The binder covers a mixed surface on its target, a bacterial cytochrome c domain-containing protein. Helices supply a phenylalanine and acidic side chains, while the loops beside them offer methionines, polar groups and an arginine. The binder itself is a helical miniprotein of 85 residues.

Target sequence: MKIFKMIALALIFTFINVTEAQNSNLKDSIKKGEAIYQDFCLTCHMANGEGVKKTFPPLAKSDFLKNREATIKAIKFGLRGEIKVNDITYKNAMMPMGLSDDEVADVMNYITNSWGNKNEKMVTVAEVSKIKK

Starting binder: RKFIERFLAMEKIGETAMGHPELRESLRVFQEAVRQGGPLALAYAELWEKHPDFFADEDMQIKMQAAMMAVSMKHKLEQALRESQ

Every structure and outcome here is computed, so treat each as a plausible estimate rather than a measurement. Each round changes the binder and compares it with the parent, the best design so far; changes carry forward only where stated.

## Round 1: Position 73

How would you characterise the impact of p.Met73Ile on the bound state?

Result: The modelled bound state is essentially unaltered. Binder Met73 rests against target Phe40, whereas the shorter, branched isoleucine finds no lasting partner. Binder Met10 now touches that ring, which may compensate.

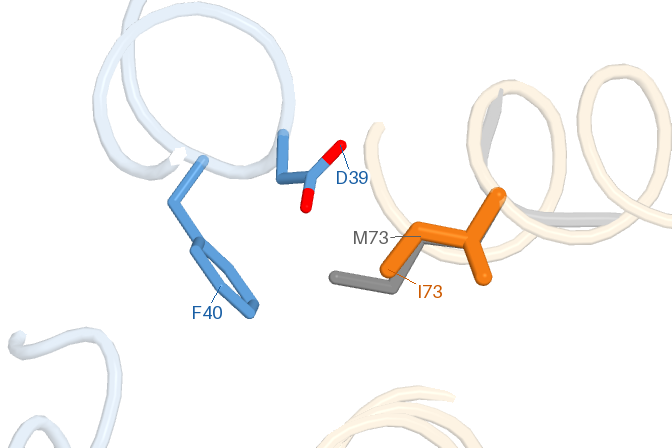
The p.Met73Ile change near target Asp39 and Phe40, with the old side chain gray, the new one orange and target residues blue. Each close-up shows one of several predicted models, with close polar atoms joined by dashes; some don't hold up in repeat predictions, and the text doesn't count them.

## Round 2: Positions 3 and 41

What is the verdict on p.Phe3Arg/p.Ala41Leu: a help, a hindrance, or neither?

Result: A large predicted hindrance. Binder Arg3 forms a salt bridge with target Asp39 but gives up Phe40. Binder Leu41 extends beyond alanine's partners, target Cys44 and Phe56, to Thr43, Met46 and Val52. Contacts elsewhere slip, suggesting crowding, though either change could be responsible.

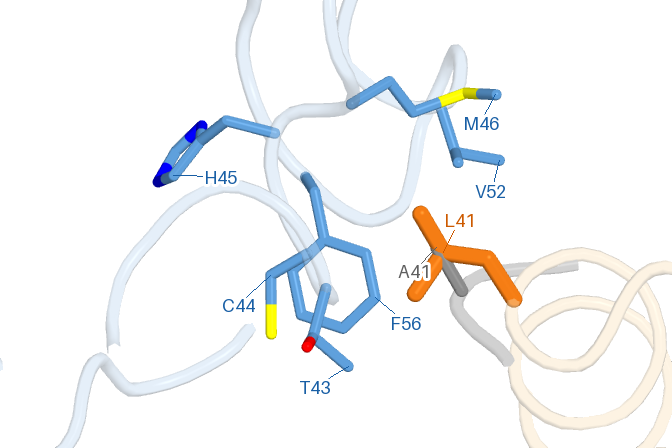
The p.Ala41Leu change among target Thr43, Cys44, Met46, Val52 and Phe56.

## Round 3: Position 6

For binding, is p.Arg6Tyr an upgrade or a downgrade?

Result: Neither; a predicted sideways move. Binder Arg6 lies against target Phe40 and Leu99, hydrogen-bonds to the Gly98 backbone and pairs with Glu103. Tyrosine keeps only Phe40 and adds target Met97, so its ring may offset the lost polar bonds.

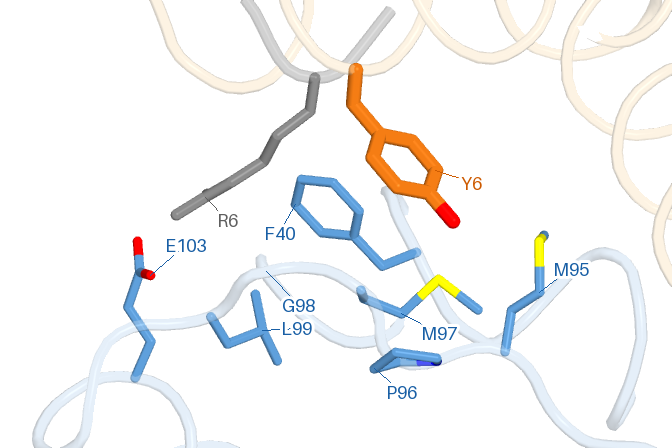
The p.Arg6Tyr change near target Phe40, Met97, Gly98, Leu99 and Glu103.

## Round 4: Positions 36 and 76

Is binding enhanced by p.Gln36Lys/p.Lys76Arg?

Result: No, predicted binding is essentially unaltered. Binder position 36 has no steady partner either way. Binder Arg76 loses lysine's hydrogen bond to the target Gln38 backbone but, still positive, preserves the salt bridge to Asp39.

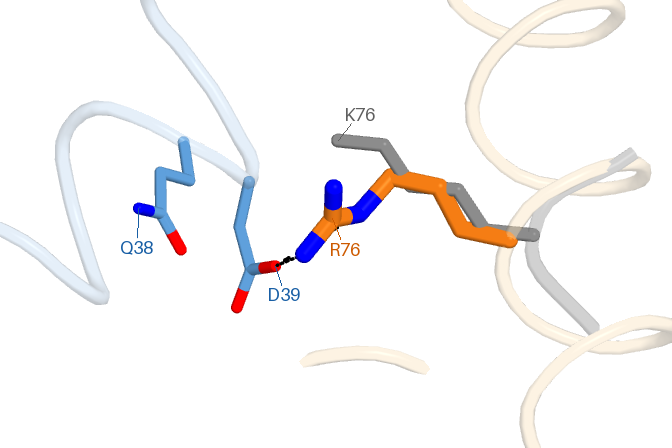
The p.Lys76Arg change beside target Gln38 and Asp39.

## Round 5: Position 10

How does p.Met10Leu affect the bound state?

Result: Its computed stability is about the same. Binder Met10 touches target Met95 and Met97, while leucine reaches only Met95. That remaining hydrophobic contact seems sufficient.

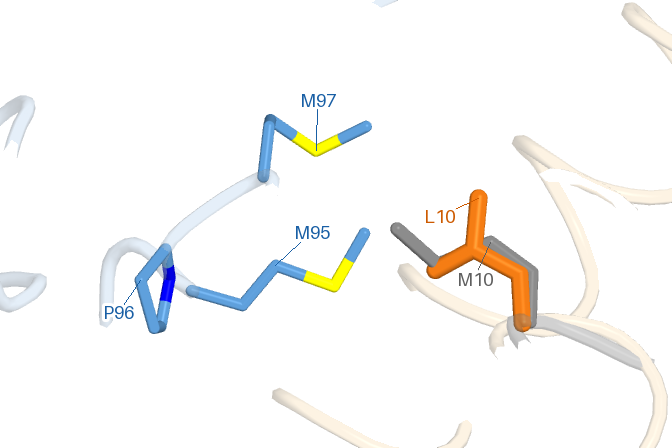
The p.Met10Leu change beside target Met95, Pro96 and Met97.

## Round 6: Position 40

Is p.Leu40Lys a help, a hindrance, or neither?

Result: A hindrance to predicted binding. Both side chains meet target Thr43, but binder Arg6 loses touch with target Leu99. Placing a charge where leucine sat may be costly, since lysine gains no salt bridge in return for any water it sheds.

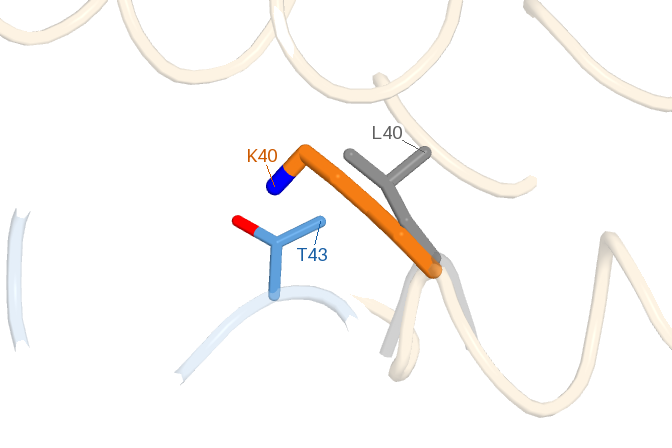
The p.Leu40Lys change next to target Thr43.

## Round 7: Positions 42 and 48

Is p.Leu42His/p.Trp48Asn an upgrade or a downgrade?

Result: Neither, by prediction. Binder His42 retains leucine's contact with target Val52. The smaller binder Asn48 lets go of target Asn92, which also loses its hydrogen bond to binder Gln65 but gains contact with binder Gln61. The tryptophan appears dispensable.

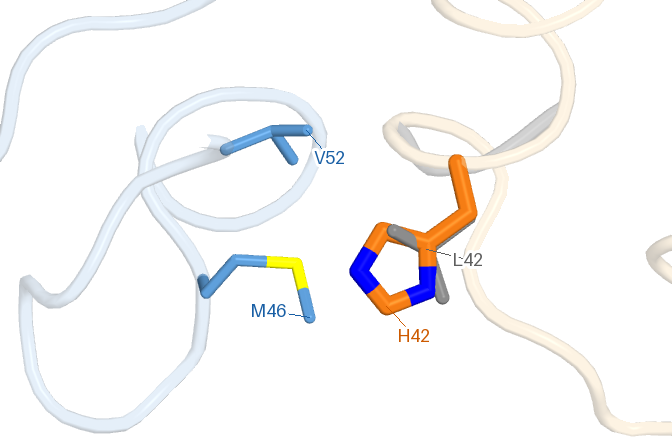
The p.Leu42His change near target Met46 and Val52.

## Round 8: Positions 44 and 48

Does p.Tyr44Pro/p.Trp48Leu enhance binding?

Result: No, predicted binding is diminished. Binder Tyr44 touches target Thr55 and Phe56 and hydrogen-bonds to Asn92; proline meets Thr43, Cys44 and Phe56 without that bond. Binder position 48 switches from target Asn92 to Phe56. Proline may also strain the binder's third helix, though its effect is not isolated.

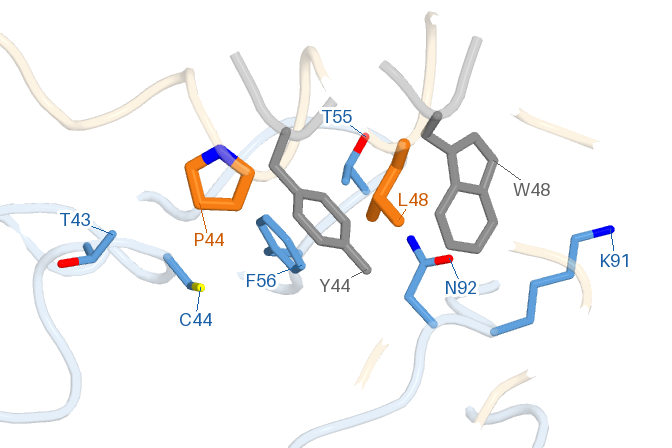
The p.Tyr44Pro/p.Trp48Leu changes near target Thr43, Cys44, Thr55, Phe56 and Asn92.

## Round 9: Positions 6 and 58

What is the impact of p.Arg6Lys/p.Glu58Gly on the bound state?

Result: The modelled complex is about as stable. Binder Lys6, long and positive like arginine, keeps target Phe40, Leu99 and the Glu103 salt bridge. Binder Gly58 abandons glutamate's bonds to target Arg80 and the Gly81 backbone, perhaps tolerably because binder Asp59 still pairs with that arginine.

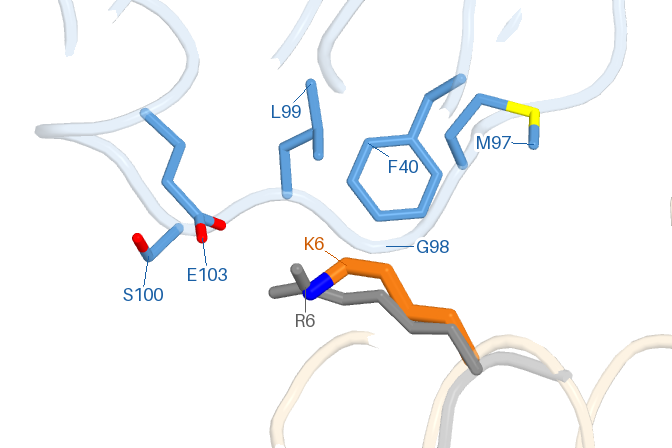
The p.Arg6Lys change near target Phe40, Gly98, Leu99 and Glu103.

## Round 10: Positions 42 and 58

Does p.Leu42Phe/p.Glu58Asn help or hinder binding?

Result: Neither, really, as computed. Binder Phe42 spans target Met46 as well as Val52. Neutral binder Asn58 stays against target Arg80 and Ala93 without glutamate's salt bridge or hydrogen bond, again suggesting that these are optional.

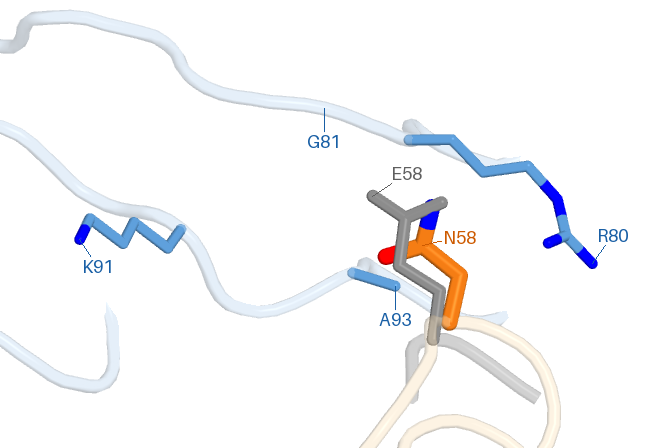
The p.Glu58Asn change near target Arg80, Gly81 and Ala93.

## Round 11: Position 1

For binding, is p.Arg1Ser an upgrade or a downgrade?

Result: A large predicted upgrade, and this variant becomes the parent. Neither residue at the binder's amino terminus holds on to the target, so the contacts do not explain the gain. Serine often caps the start of a helix and might steady the first one here, but that is conjecture.

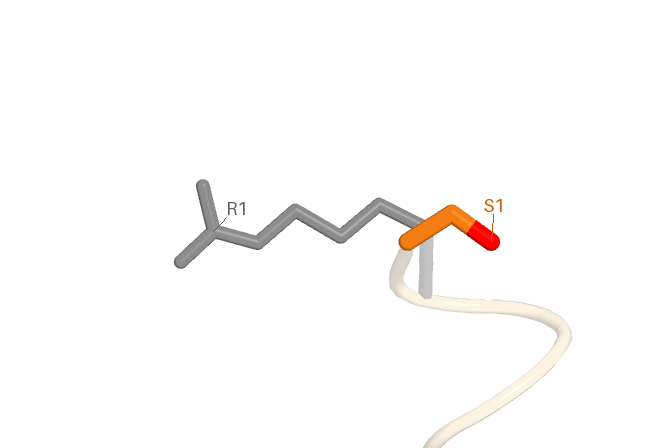
The p.Arg1Ser change, with no target residue close enough to draw.

## Round 12: Positions 59 and 68

What does p.Asp59Tyr/p.Met68Leu do to the bound state?

Result: The modelled bound state is greatly destabilised. Binder Tyr59 forfeits aspartate's salt bridge to target Arg80, and binder Leu68 only grazes target Thr43, where methionine rested. The binder's first helix also sheds contacts. Lost charge pairing, shorter reach or both could be responsible.

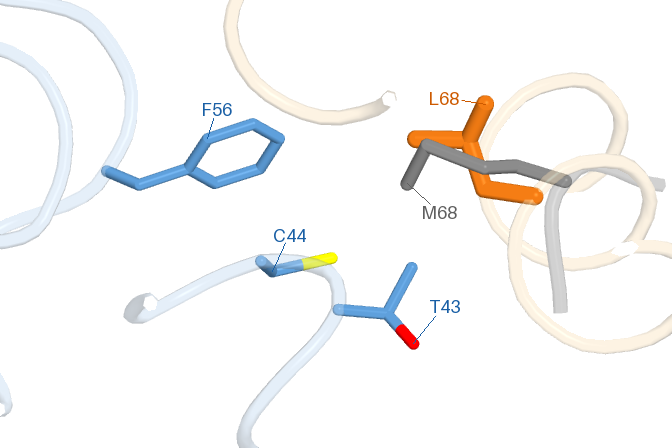
The p.Met68Leu change near target Thr43, Cys44 and Phe56.

## Round 13: Positions 39 and 48

What is the verdict on p.Pro39Gly/p.Trp48Arg: help, hindrance, or neither?

Result: Neither, in the prediction. Binder Gly39, in a loop, loses proline's contact with target Met46. Binder Arg48 trades tryptophan's packing against target Thr55 and Asn92 for hydrogen bonds to Thr55 and the Lys54 and Lys91 backbones, possibly a fair exchange on this polar patch.

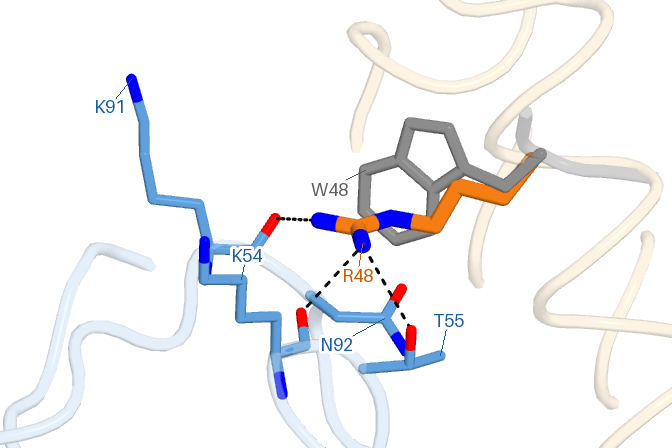
The p.Trp48Arg change among target Lys54, Thr55, Lys91 and Asn92.

## Round 14: Positions 6 and 58

Is binding enhanced by p.Arg6Ser/p.Glu58Trp?

Result: No, predicted binding is sharply diminished. Little binder Ser6 keeps none of arginine's contacts, and binder Phe3 and Met10 lose target Asp39, Met95 and Met97. Binder Trp58 touches target Arg80 and Ala93 without glutamate's polar bonds. A loosened first helix is a plausible cause, although tryptophan's bulk may contribute.

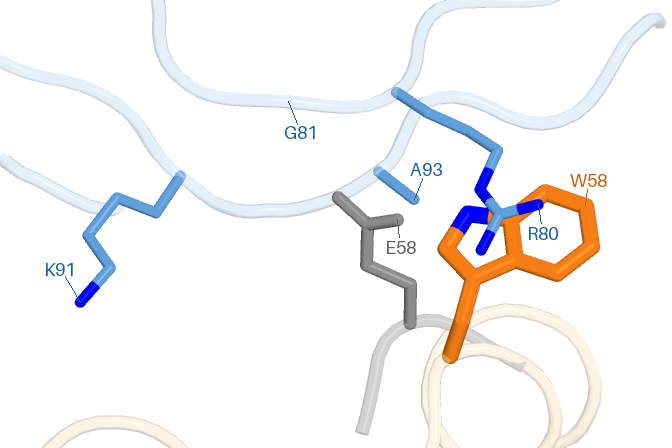
The p.Glu58Trp change near target Arg80, Gly81 and Ala93.

## Round 15: Position 41

Is p.Ala41Trp an upgrade or a downgrade?

Result: A large predicted downgrade. Binder Ala41 nestles against target Cys44 and Phe56, close enough for a hydrogen bond between its backbone and that of target Thr43. Tryptophan reaches target Met46 and Val52 but loses Cys44 and that bond, while binder Pro39, Leu42 and Ala45 all lose contacts. The big ring probably wedges the surfaces apart.

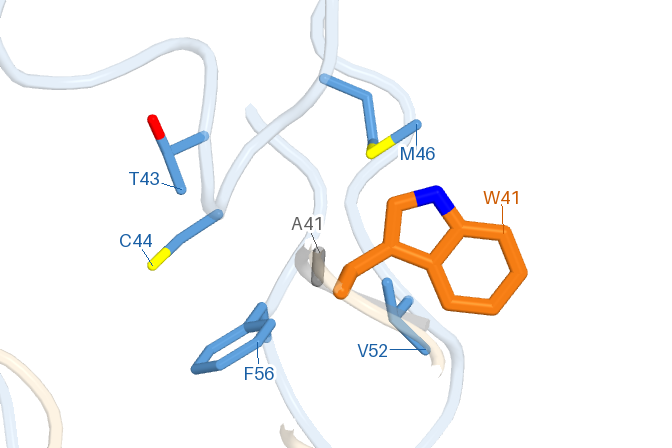
The p.Ala41Trp change among target Thr43, Cys44, Met46, Val52 and Phe56.

## Round 16: Positions 3 and 48

Does p.Phe3Tyr/p.Trp48Tyr enhance binding?

Result: No, expected binding is much the same. Binder Tyr3 touches target Phe40 in addition to Asp39. Binder Tyr48 keeps target Thr55 and Asn92 and hydrogen-bonds to the latter's backbone. One aromatic ring seems to stand in for another.

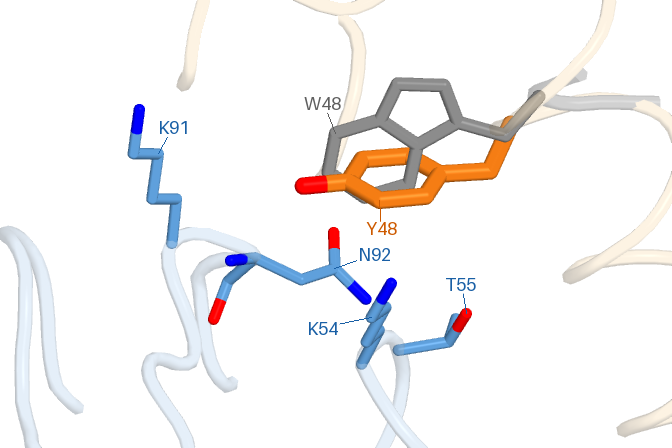
The p.Trp48Tyr change near target Thr55 and Asn92.

## Round 17: Positions 6 and 40

How would you characterise the impact of p.Arg6Glu/p.Leu40Thr?

Result: The computed bound state is greatly destabilised. Binder Glu6 loses all of arginine's partners and may be repelled by target Glu103; binder Phe3 and Met10 disengage too. The shorter binder Thr40 merely brushes target Thr43, so both changes may contribute.

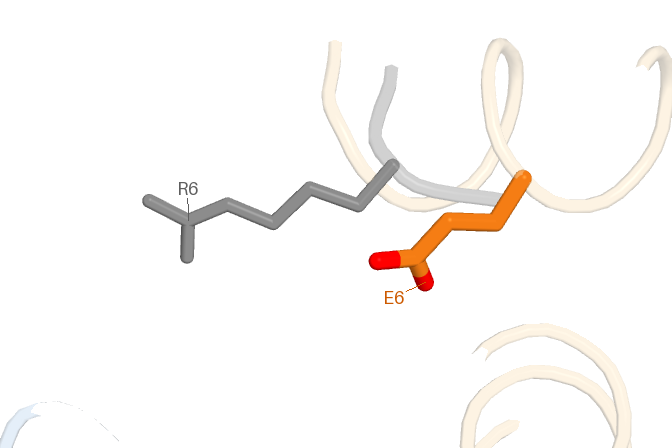
The p.Arg6Glu change, with the parent overlaid on the variant's pose and no target residue close enough to draw.

## Round 18: Positions 7 and 38

Is p.Phe7Met/p.Gly38Arg a help, a hindrance, or neither?

Result: A predicted help, and both changes join the parent. Binder position 7 lies in the first helix and position 38 in a loop. Neither steadily touches the target before or after, so the contacts offer no explanation, and neither change can take sole credit.

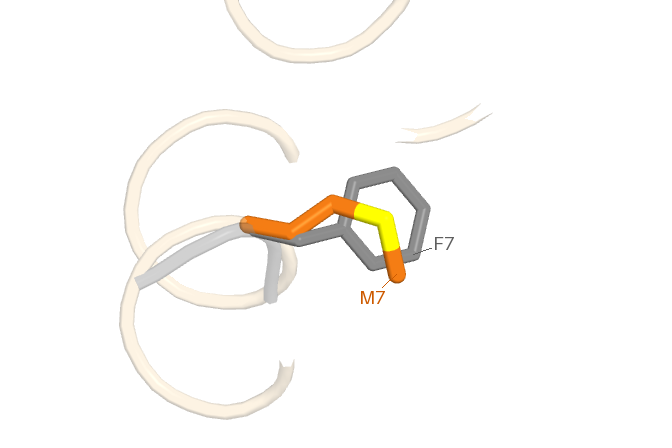
The p.Phe7Met change, with no target residue near enough to show.

## Round 19: Position 73

On this parent, is p.Met73Ile an upgrade or a downgrade?

Result: A predicted downgrade. Isoleucine again loses methionine's contact with target Phe40, although binder Phe3 picks up that ring and binder Arg6 settles against target Gly98. The same change is neutral in round 1, so its cost appears to depend on the surrounding sequence.

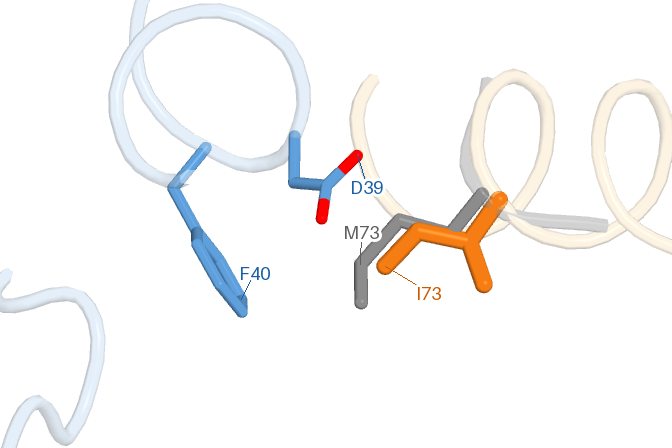
The p.Met73Ile change beside target Asp39 and Phe40.

## What this target wants

The best design carries p.Arg1Ser/p.Phe7Met/p.Gly38Arg and is predicted to bind far better than the start, with a confidently modelled interface.

Final binder: SKFIERMLAMEKIGETAMGHPELRESLRVFQEAVRQGRPLALAYAELWEKHPDFFADEDMQIKMQAAMMAVSMKHKLEQALRESQ

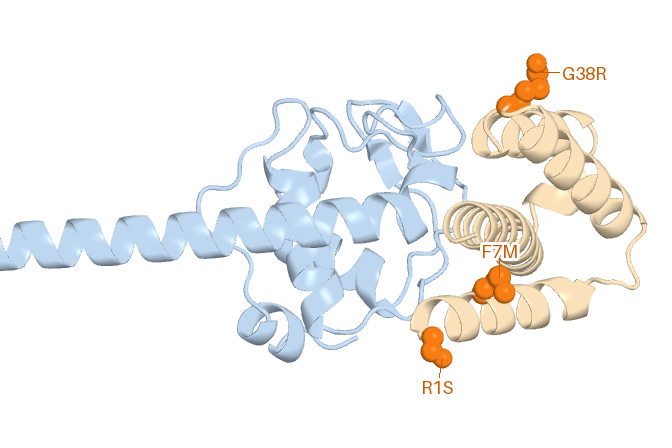
The whole final complex, with the target pale blue, the binder pale orange and side chains that differ from the start as orange spheres.

The predictions favour a small side chain at binder position 41, against target Cys44 and Phe56, and leucine at binder position 40, against target Thr43. Binder position 6 seems to need a side chain that reaches target Phe40: arginine, lysine and tyrosine all serve. Binder Met73 is worth keeping, as are Tyr44, Asp59 and Met68, though the evidence for those three comes from paired changes. Binder Ile62, Gln65 and Met69 contact the target's methionine-bearing loop but go untested.

Binder positions 42, 48 and 58 accept several kinds of side chain. Away from the contacts, the predictions favour binder Ser1, and Met7 together with Arg38. They argue against bulk at binder position 41 and lysine at 40 and, less certainly, against serine or glutamate at 6 and proline at 44.